# Substitutions in a minibinder against a Xanthomonas phosphohydrolase

The target is a predicted phosphohydrolase from Xanthomonas oryzae pv. oryzae, or possibly one domain of it.

Target sequence: MLVFADSQTASLADVGYYQRDIVAPIIGKTTARLGTTLGDIVSDDLNLYPALNKFTTQLGVPWFHVPGNHDLNLDAQDDAQSLDSWHAVYGPDTYAVEEANASFVFLDDVIYTPGGKQAYIGGLRDDQFAFLQNYLAQLPRDRLLVLGMHIHLFDAVPGQETFRHADRRRLFALLKEFPHVLVLKWP

Starting binder sequence: MSIDNKGIPVRITSDGRIYIKLGDKWFELPGFSKRSSDLILYINYKGKIHIFYVDKDEDKLIYELK

Backbone model:
Amino acid sequence: MLVFADSQTASLADVGYYQRDIVAPIIGKTTARLGTTLGDIVSDDLNLYPALNKFTTQLGVPWFHVPGNHDLNLDAQDDAQSLDSWHAVYGPDTYAVEEANASFVFLDDVIYTPGGKQAYIGGLRDDQFAFLQNYLAQLPRDRLLVLGMHIHLFDAVPGQETFRHADRRRLFALLKEFPHVLVLKWP
Amino acid sequence: MSIDNKGIPVRITSDGRIYIKLGDKWFELPGFSKRSSDLILYINYKGKIHIFYVDKDEDKLIYELK
Repeated sequence: MLVFADSQTASLADVGYYQRDIVAPIIGKTTARLGTTLGDIVSDDLNLYPALNKFTTQLGVPWFHVPGNHDLNLDAQDDAQSLDSWHAVYGPDTYAVEEANASFVFLDDVIYTPGGKQAYIGGLRDDQFAFLQNYLAQLPRDRLLVLGMHIHLFDAVPGQETFRHADRRRLFALLKEFPHVLVLKWP
Repeated sequence: MSIDNKGIPVRITSDGRIYIKLGDKWFELPGFSKRSSDLILYINYKGKIHIFYVDKDEDKLIYELK
């Protein structure tokens, strides 16, 4: 599986660097059967999506997208509208993909918080947990689960909560019956 | 490929990408093309799971609602 994250392109020149430095070097050189972008393919300029997707398609495998905090419509009044531009391009923000050997579960873990000290916080809304619970209820417990999210589950700096700790605890409680879990993260 | 969409509006682009309409929004089926897919896709929309896969024997896109 190819894992891309956080290219944060801000101009058409940066889109050119994405193609030259990230996409082109791996065309025809990978055995990966699918790929994912774990958010932040842009740095707030959502008009760059079509150009980026043109180059990502050259990798020739199915590609799955997760929203990041730089994918938010920062002028939205609330969280429910904060991904409207992203949805128009990438479709669903919450879904699972089954390929013969694994279940890939992609969650929206960016909570838009307009008017707060930060524009967002990492966490899982109740609709994310409802999806995960419903999906896992029908899944064999010995199956490989691969989770794709944008925000890291653990604090990089002790005492700075970047992902809501109650949501992390609830997530791990749901996963404890599954012995084979991989959480994708970007470096 | 034929489509068993059970009345869901479907649009297929000239390059084979598949879009479906759930409620008032169009969604691209991630990783799918008109020709075939080995994938089973479970999409969350408004508290329901919308399932998509290809029946390769029939060359047919199947939709199921849970």

All structures and binding outcomes here are computed, and none is measured.

1. With F27D, G31I and K66S in place, the binder is predicted to fall far short of its parent, the starting design. The binder's Phe27, on strand 4, lies against the target's Gly91 and Pro92, while its Gly31 and Lys66 only graze the target. The mutant cannot be placed reliably. Aspartate seems ill suited to an uncharged patch, but any of the three substitutions could be responsible.

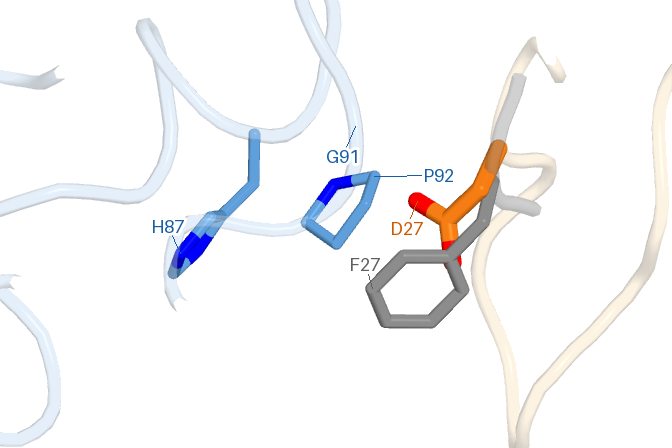
F27D near the target's His87, Gly91 and Pro92, with the old side chain gray, the new one orange and target residues blue. Only one of the repeated predictions is pictured each time, with dashes for its possible hydrogen bonds; the text counts only contacts that most of the models share.

2. Swap in D38A and the modelled binder ends up much weaker. Asp38, in a binder loop, forms a salt bridge with the target's Arg33, which alanine cannot do. The binder's neighboring Leu39 also leaves the target's Phe64 and Val97, and its Tyr42 loses a hydrogen bond to Glu98. The binder's Asn44 gains one to Asp127, but the wider loosening probably outweighs it.

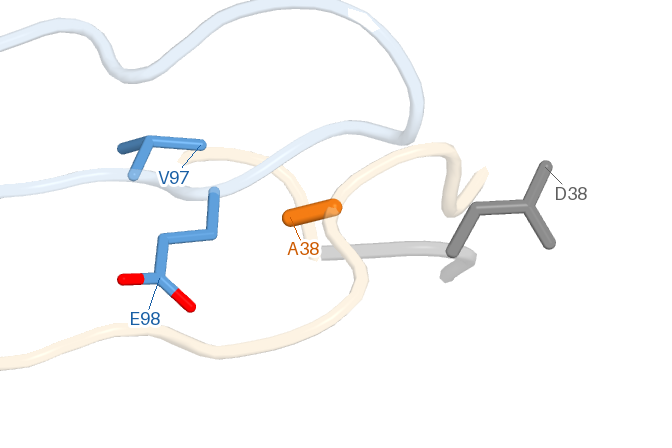
D38A near the target's Val97 and Glu98, with the old binder laid onto the new pose.

3. I49V is predicted to make a better binder than the parent. On binder strand 6, valine packs against the same target helix residues as isoleucine: Phe131, Asn134 and Tyr135. The shorter side chain may let the binder settle closer, since its Gly47 backbone gains hydrogen bonds to Phe131 and Asn134, and its Asn44 gains one to Asp127. This mutant becomes the parent.

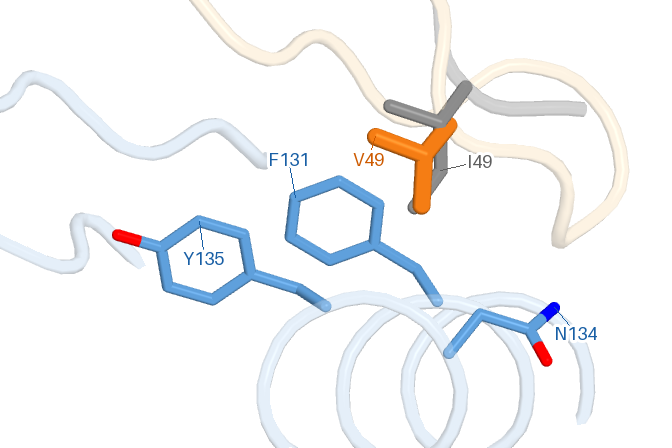
I49V beside the target's Phe131, Asn134 and Tyr135.

4. For S33T, the computed effect is negligible. Neither serine nor threonine at this binder loop position makes lasting contact with the target, so the added methyl group has little to offer. The parent is kept.

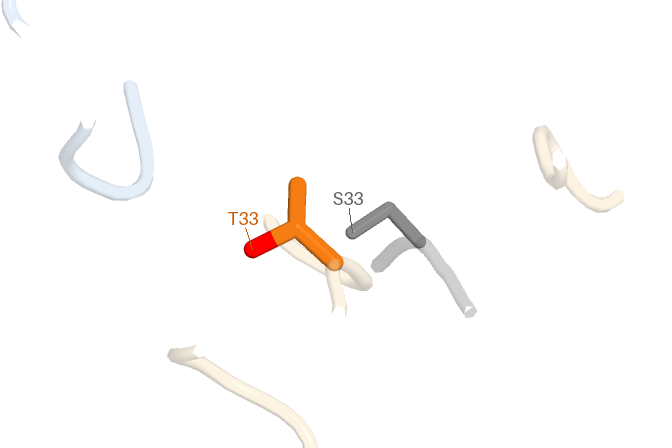
S33T, with no target residue close enough to be drawn.

5. The binder with V10M, E28K and Y42F should, by prediction, bind about as avidly as the parent. On binder strand 5, Phe42 keeps tyrosine's backbone hydrogen bond to the target's Ala96 and its packing against Ala96, Glu98, Phe131 and Tyr135, but lacks the hydroxyl that bonds to Glu98. The binder's Lys28 now rests on the target's Tyr90, possibly compensating, while position 10 stays out of contact. None is carried forward.

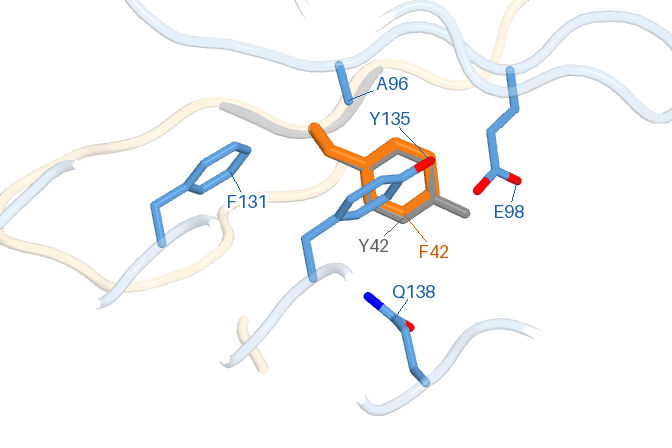
Y42F among the target's Ala96, Glu98, Phe131, Tyr135 and Gln138.

6. The K46R mutant is modelled as roughly equivalent to the parent. Both positively charged side chains only brush the target's Asp127 from this binder loop, and neither forms a salt bridge. The parent stands.

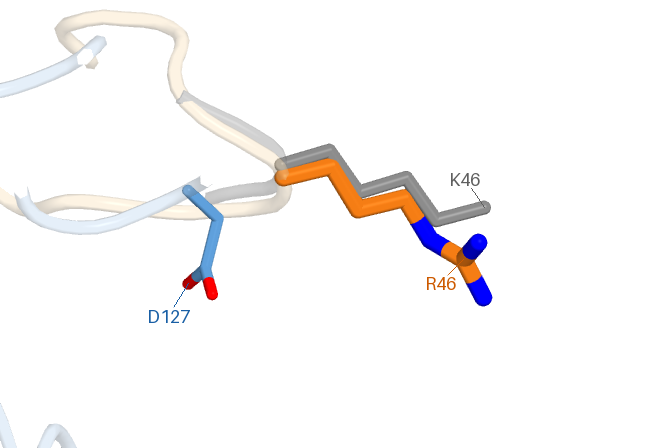
K46R near the target's Asp127.

7. With G31L, Y42N and N44Y in place, the binder is predicted to underperform the parent badly. Its Asn42 still hydrogen-bonds to the target's Ala96 and Glu98 but no longer packs against them or Phe131. Its Tyr44 leans on Asp127 without asparagine's hydrogen bond, and Leu31 just grazes Pro62. The whole binder shifts, pulling its Pro30 off the target's Pro92 and Tyr95. Losing the ring at 42 is a plausible cause, though it is not isolated.

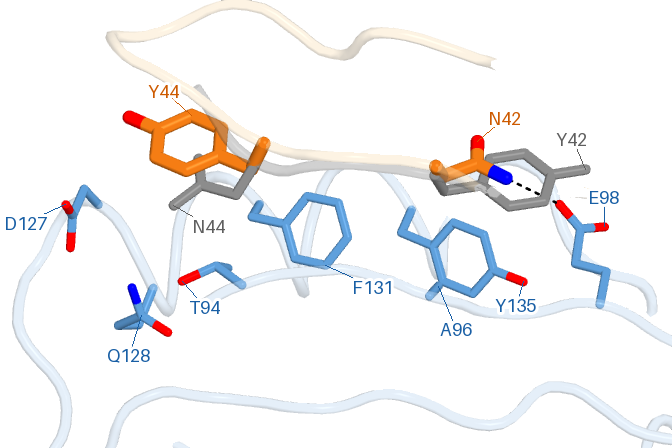
Y42N and N44Y among the target's Thr94, Ala96, Glu98, Asp127, Gln128, Phe131 and Tyr135.

8. Introduce Y42H, N44L and G47A, and the predicted binding ends up far weaker. In the parent, these binder positions make hydrogen bonds to the target's Thr94–Glu98 strand and the helix bearing Asp127 and Phe131. Histidine is smaller and more polar than tyrosine, leucine has no side-chain hydrogen bond to give, and alanine may strain a loop built around glycine. With no dependable pose for the mutant, these explanations remain guesses.

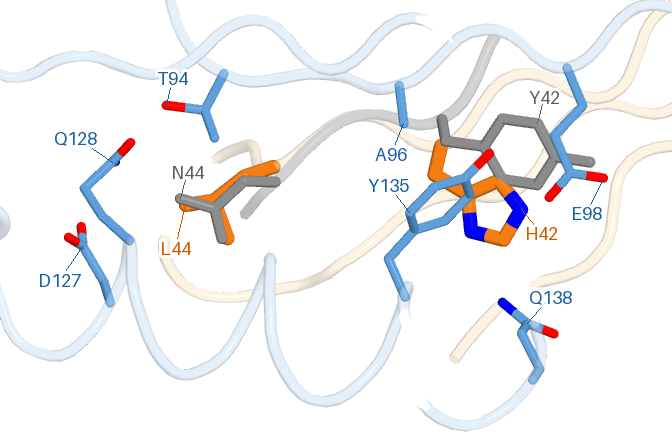
Y42H and N44L near the target's Thr94, Ala96, Glu98, Asp127, Gln128, Tyr135 and Gln138.

9. L39G is predicted to leave a far poorer binder than the parent. Leu39, in the binder loop before strand 5, packs against the target's Phe64, whereas glycine only skims Glu98 and Glu99. The binder's Gly31 gains a backbone hydrogen bond to Trp63, but its Asn44 and Gly47 lose theirs to the target helix. Leucine thus seems to help seat the whole strand.

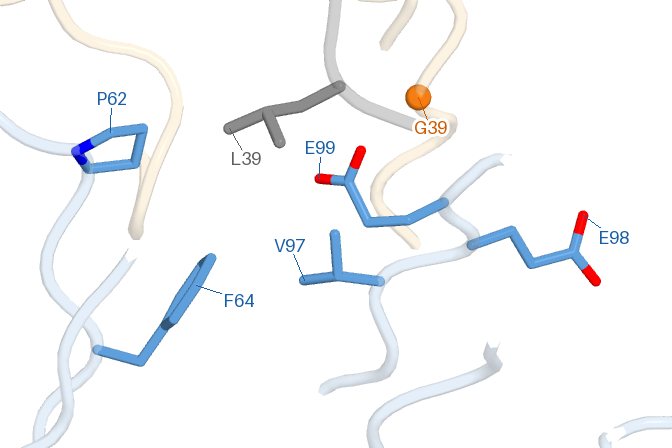
L39G near the target's Pro62, Phe64, Val97, Glu98 and Glu99.

10. For L39K, the model's verdict is strongly detrimental. The binder's lysine packs against the target's Val97 and Glu99 and forms a salt bridge with the latter, but leaves Phe64. The same helix hydrogen bonds disappear as with glycine. A new charge pair apparently cannot replace leucine's hydrophobic fit.

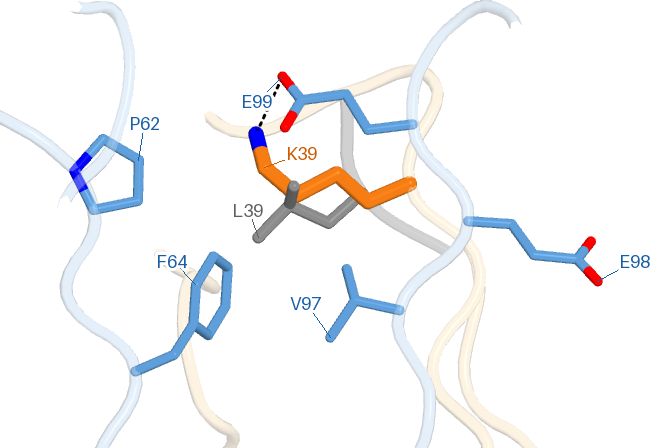
L39K near the target's Pro62, Phe64, Val97, Glu98 and Glu99.

11. The binder with I8L, F27Y and L41V is expected to bind more avidly than the parent. Its Tyr27 keeps an aromatic ring on the target's Gly91 and Pro92 and also reaches His87. Its Val41, a residue well suited to strands, packs against Val97 where leucine touched Tyr95. Position 8 has no lasting contact either way. The gain cannot be assigned to one substitution, and all three pass into the new parent.

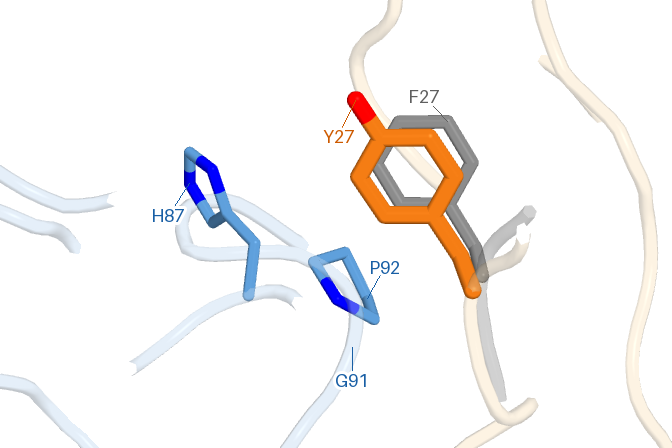
F27Y beside the target's His87, Gly91 and Pro92.

12. The mutant with K6E, V41L and Y42F is a much weaker binder than the parent in the model. Its Leu41 loses valine's packing on the target's Val97, and Phe42 lacks the hydroxyl bond to Glu98. The binder also loses the salt bridge from Lys25 to the target's Asp84, the contact from Tyr27 to Pro92 and the hydrogen bond from Asn44 to Asp127. Position 6 stays off the interface, so contacts do not reveal its role.

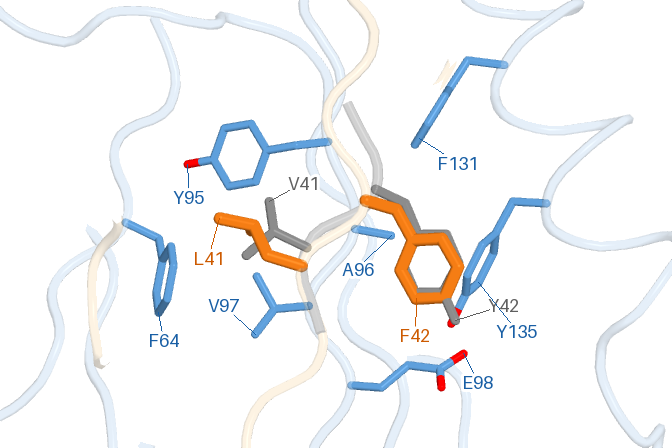
Y42F and V41L among the target's Phe64, Tyr95, Ala96, Val97, Glu98, Phe131 and Tyr135.

13. With N44S, K48L and K66R in place, the binder is predicted to underperform the parent. Its Ser44 keeps the backbone hydrogen bond to the target's Thr94 but loses the bond to Asp127, probably being too short. The binder's Gly47 also loses its bonds to the helix, and Val49 leaves Asn134. Positions 48 and 66 had only glancing contacts, making serine the likeliest cause, though an unproven one.

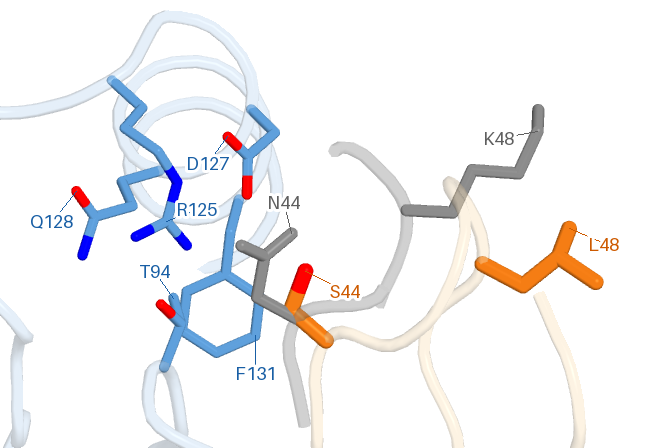
N44S and K48L near the target's Thr94, Arg125, Asp127, Gln128 and Phe131.

14. Swap in G31A and the binder ends up weaker in the prediction. Alanine packs against the target's Pro62, Trp63 and Phe64, which glycine only brushes, so added contact is no guarantee of improvement. This binder loop may need glycine's flexibility or small size, consistent with the poor showing of the mutants carrying isoleucine or leucine here.

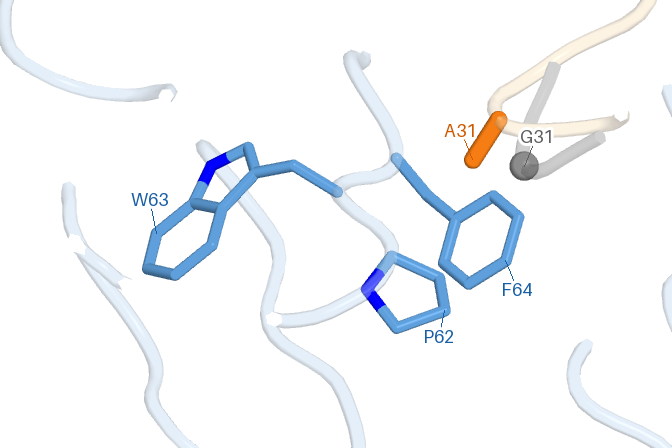
G31A against the target's Pro62, Trp63 and Phe64.

15. Against the parent, E28K, Y42F and I43V are predicted to leave binding essentially unchanged. The binder's Val43 rests on the target's Pro92 as isoleucine does, and Phe42 preserves the ring contacts without the hydroxyl bond. Its Lys28, like glutamate, only skirts the target's Val89–Pro92 stretch, while Ser36 gains a contact with Pro62. The parent is retained.

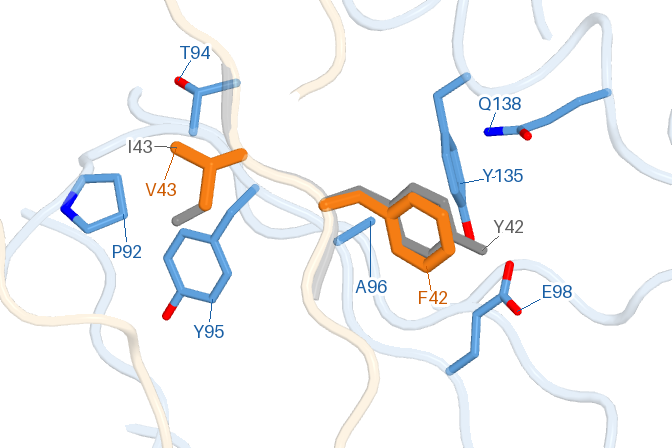
Y42F and I43V near the target's Pro92, Thr94, Tyr95, Ala96, Glu98, Tyr135 and Gln138.

16. For E28K, V41L and Y42F, the computed effect is inconsequential, and the parent stays. The binder's Leu41 trades the target's Val97 for Tyr95, Phe42 keeps the ring packing, and Lys28 remains peripheral. Mutant 12 shares V41L and Y42F yet fares far worse, so that pair is not always harmful. Either K6E hurts or E28K compensates, and the contacts do not settle which.

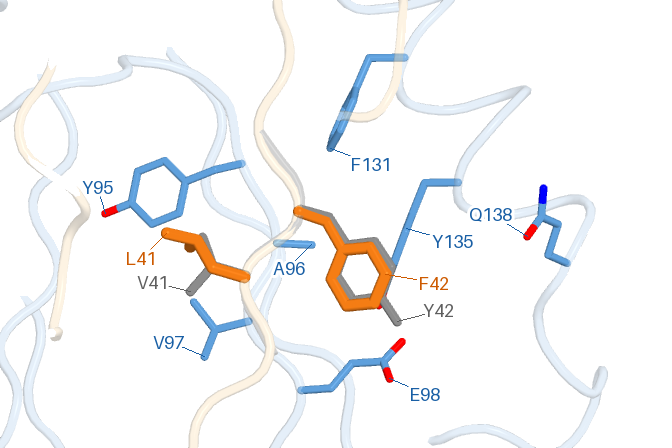
Y42F and V41L among the target's Tyr95, Ala96, Val97, Glu98, Phe131, Tyr135 and Gln138.

The best design is mutant 11, which carries I8L, F27Y, L41V and I49V. It has a confidently modelled interface and is predicted to bind far better than the starting design.

Final binder sequence: MSIDNKGLPVRITSDGRIYIKLGDKWYELPGFSKRSSDLIVYINYKGKVHIFYVDKDEDKLIYELK

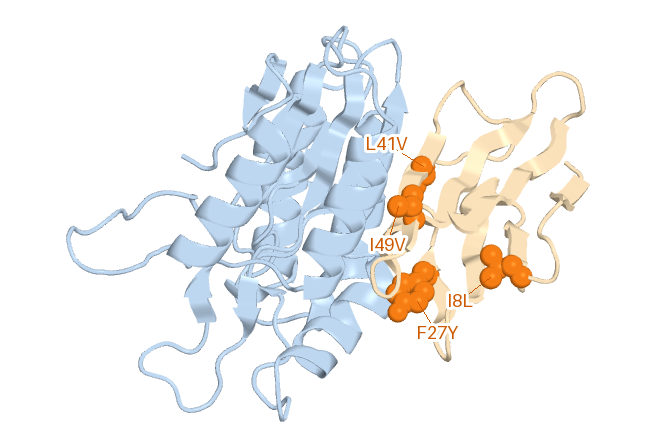
The final complex, with the target pale blue, the binder pale orange and side chains that differ from the start as orange spheres.

The predictions favor a binder strand paired with the target's own, with backbone hydrogen bonds from binder positions 40, 42 and 44 to Glu98, Ala96 and Thr94. Against the target helix, they favor a six-membered aromatic ring at binder position 42, preferably tyrosine, asparagine at 44 to reach Asp127, and a compact valine at 49. Gly47 completes this patch through its backbone.

Elsewhere, the favored binder has leucine at 39 on the target's Phe64, an aromatic ring at 27 over Gly91 and Pro92, and aliphatic side chains at 41 and 43. Its Pro30 packs against Phe64, Pro92 and Tyr95, and its Lys25 pairs with Asp84. The predictions argue against enlarging the binder's Gly31, replacing Leu39 with glycine or lysine, or trimming Asp38 to alanine, even though its salt bridge is absent from the final model. Conservative changes at binder positions 33 and 46 are expected to matter little.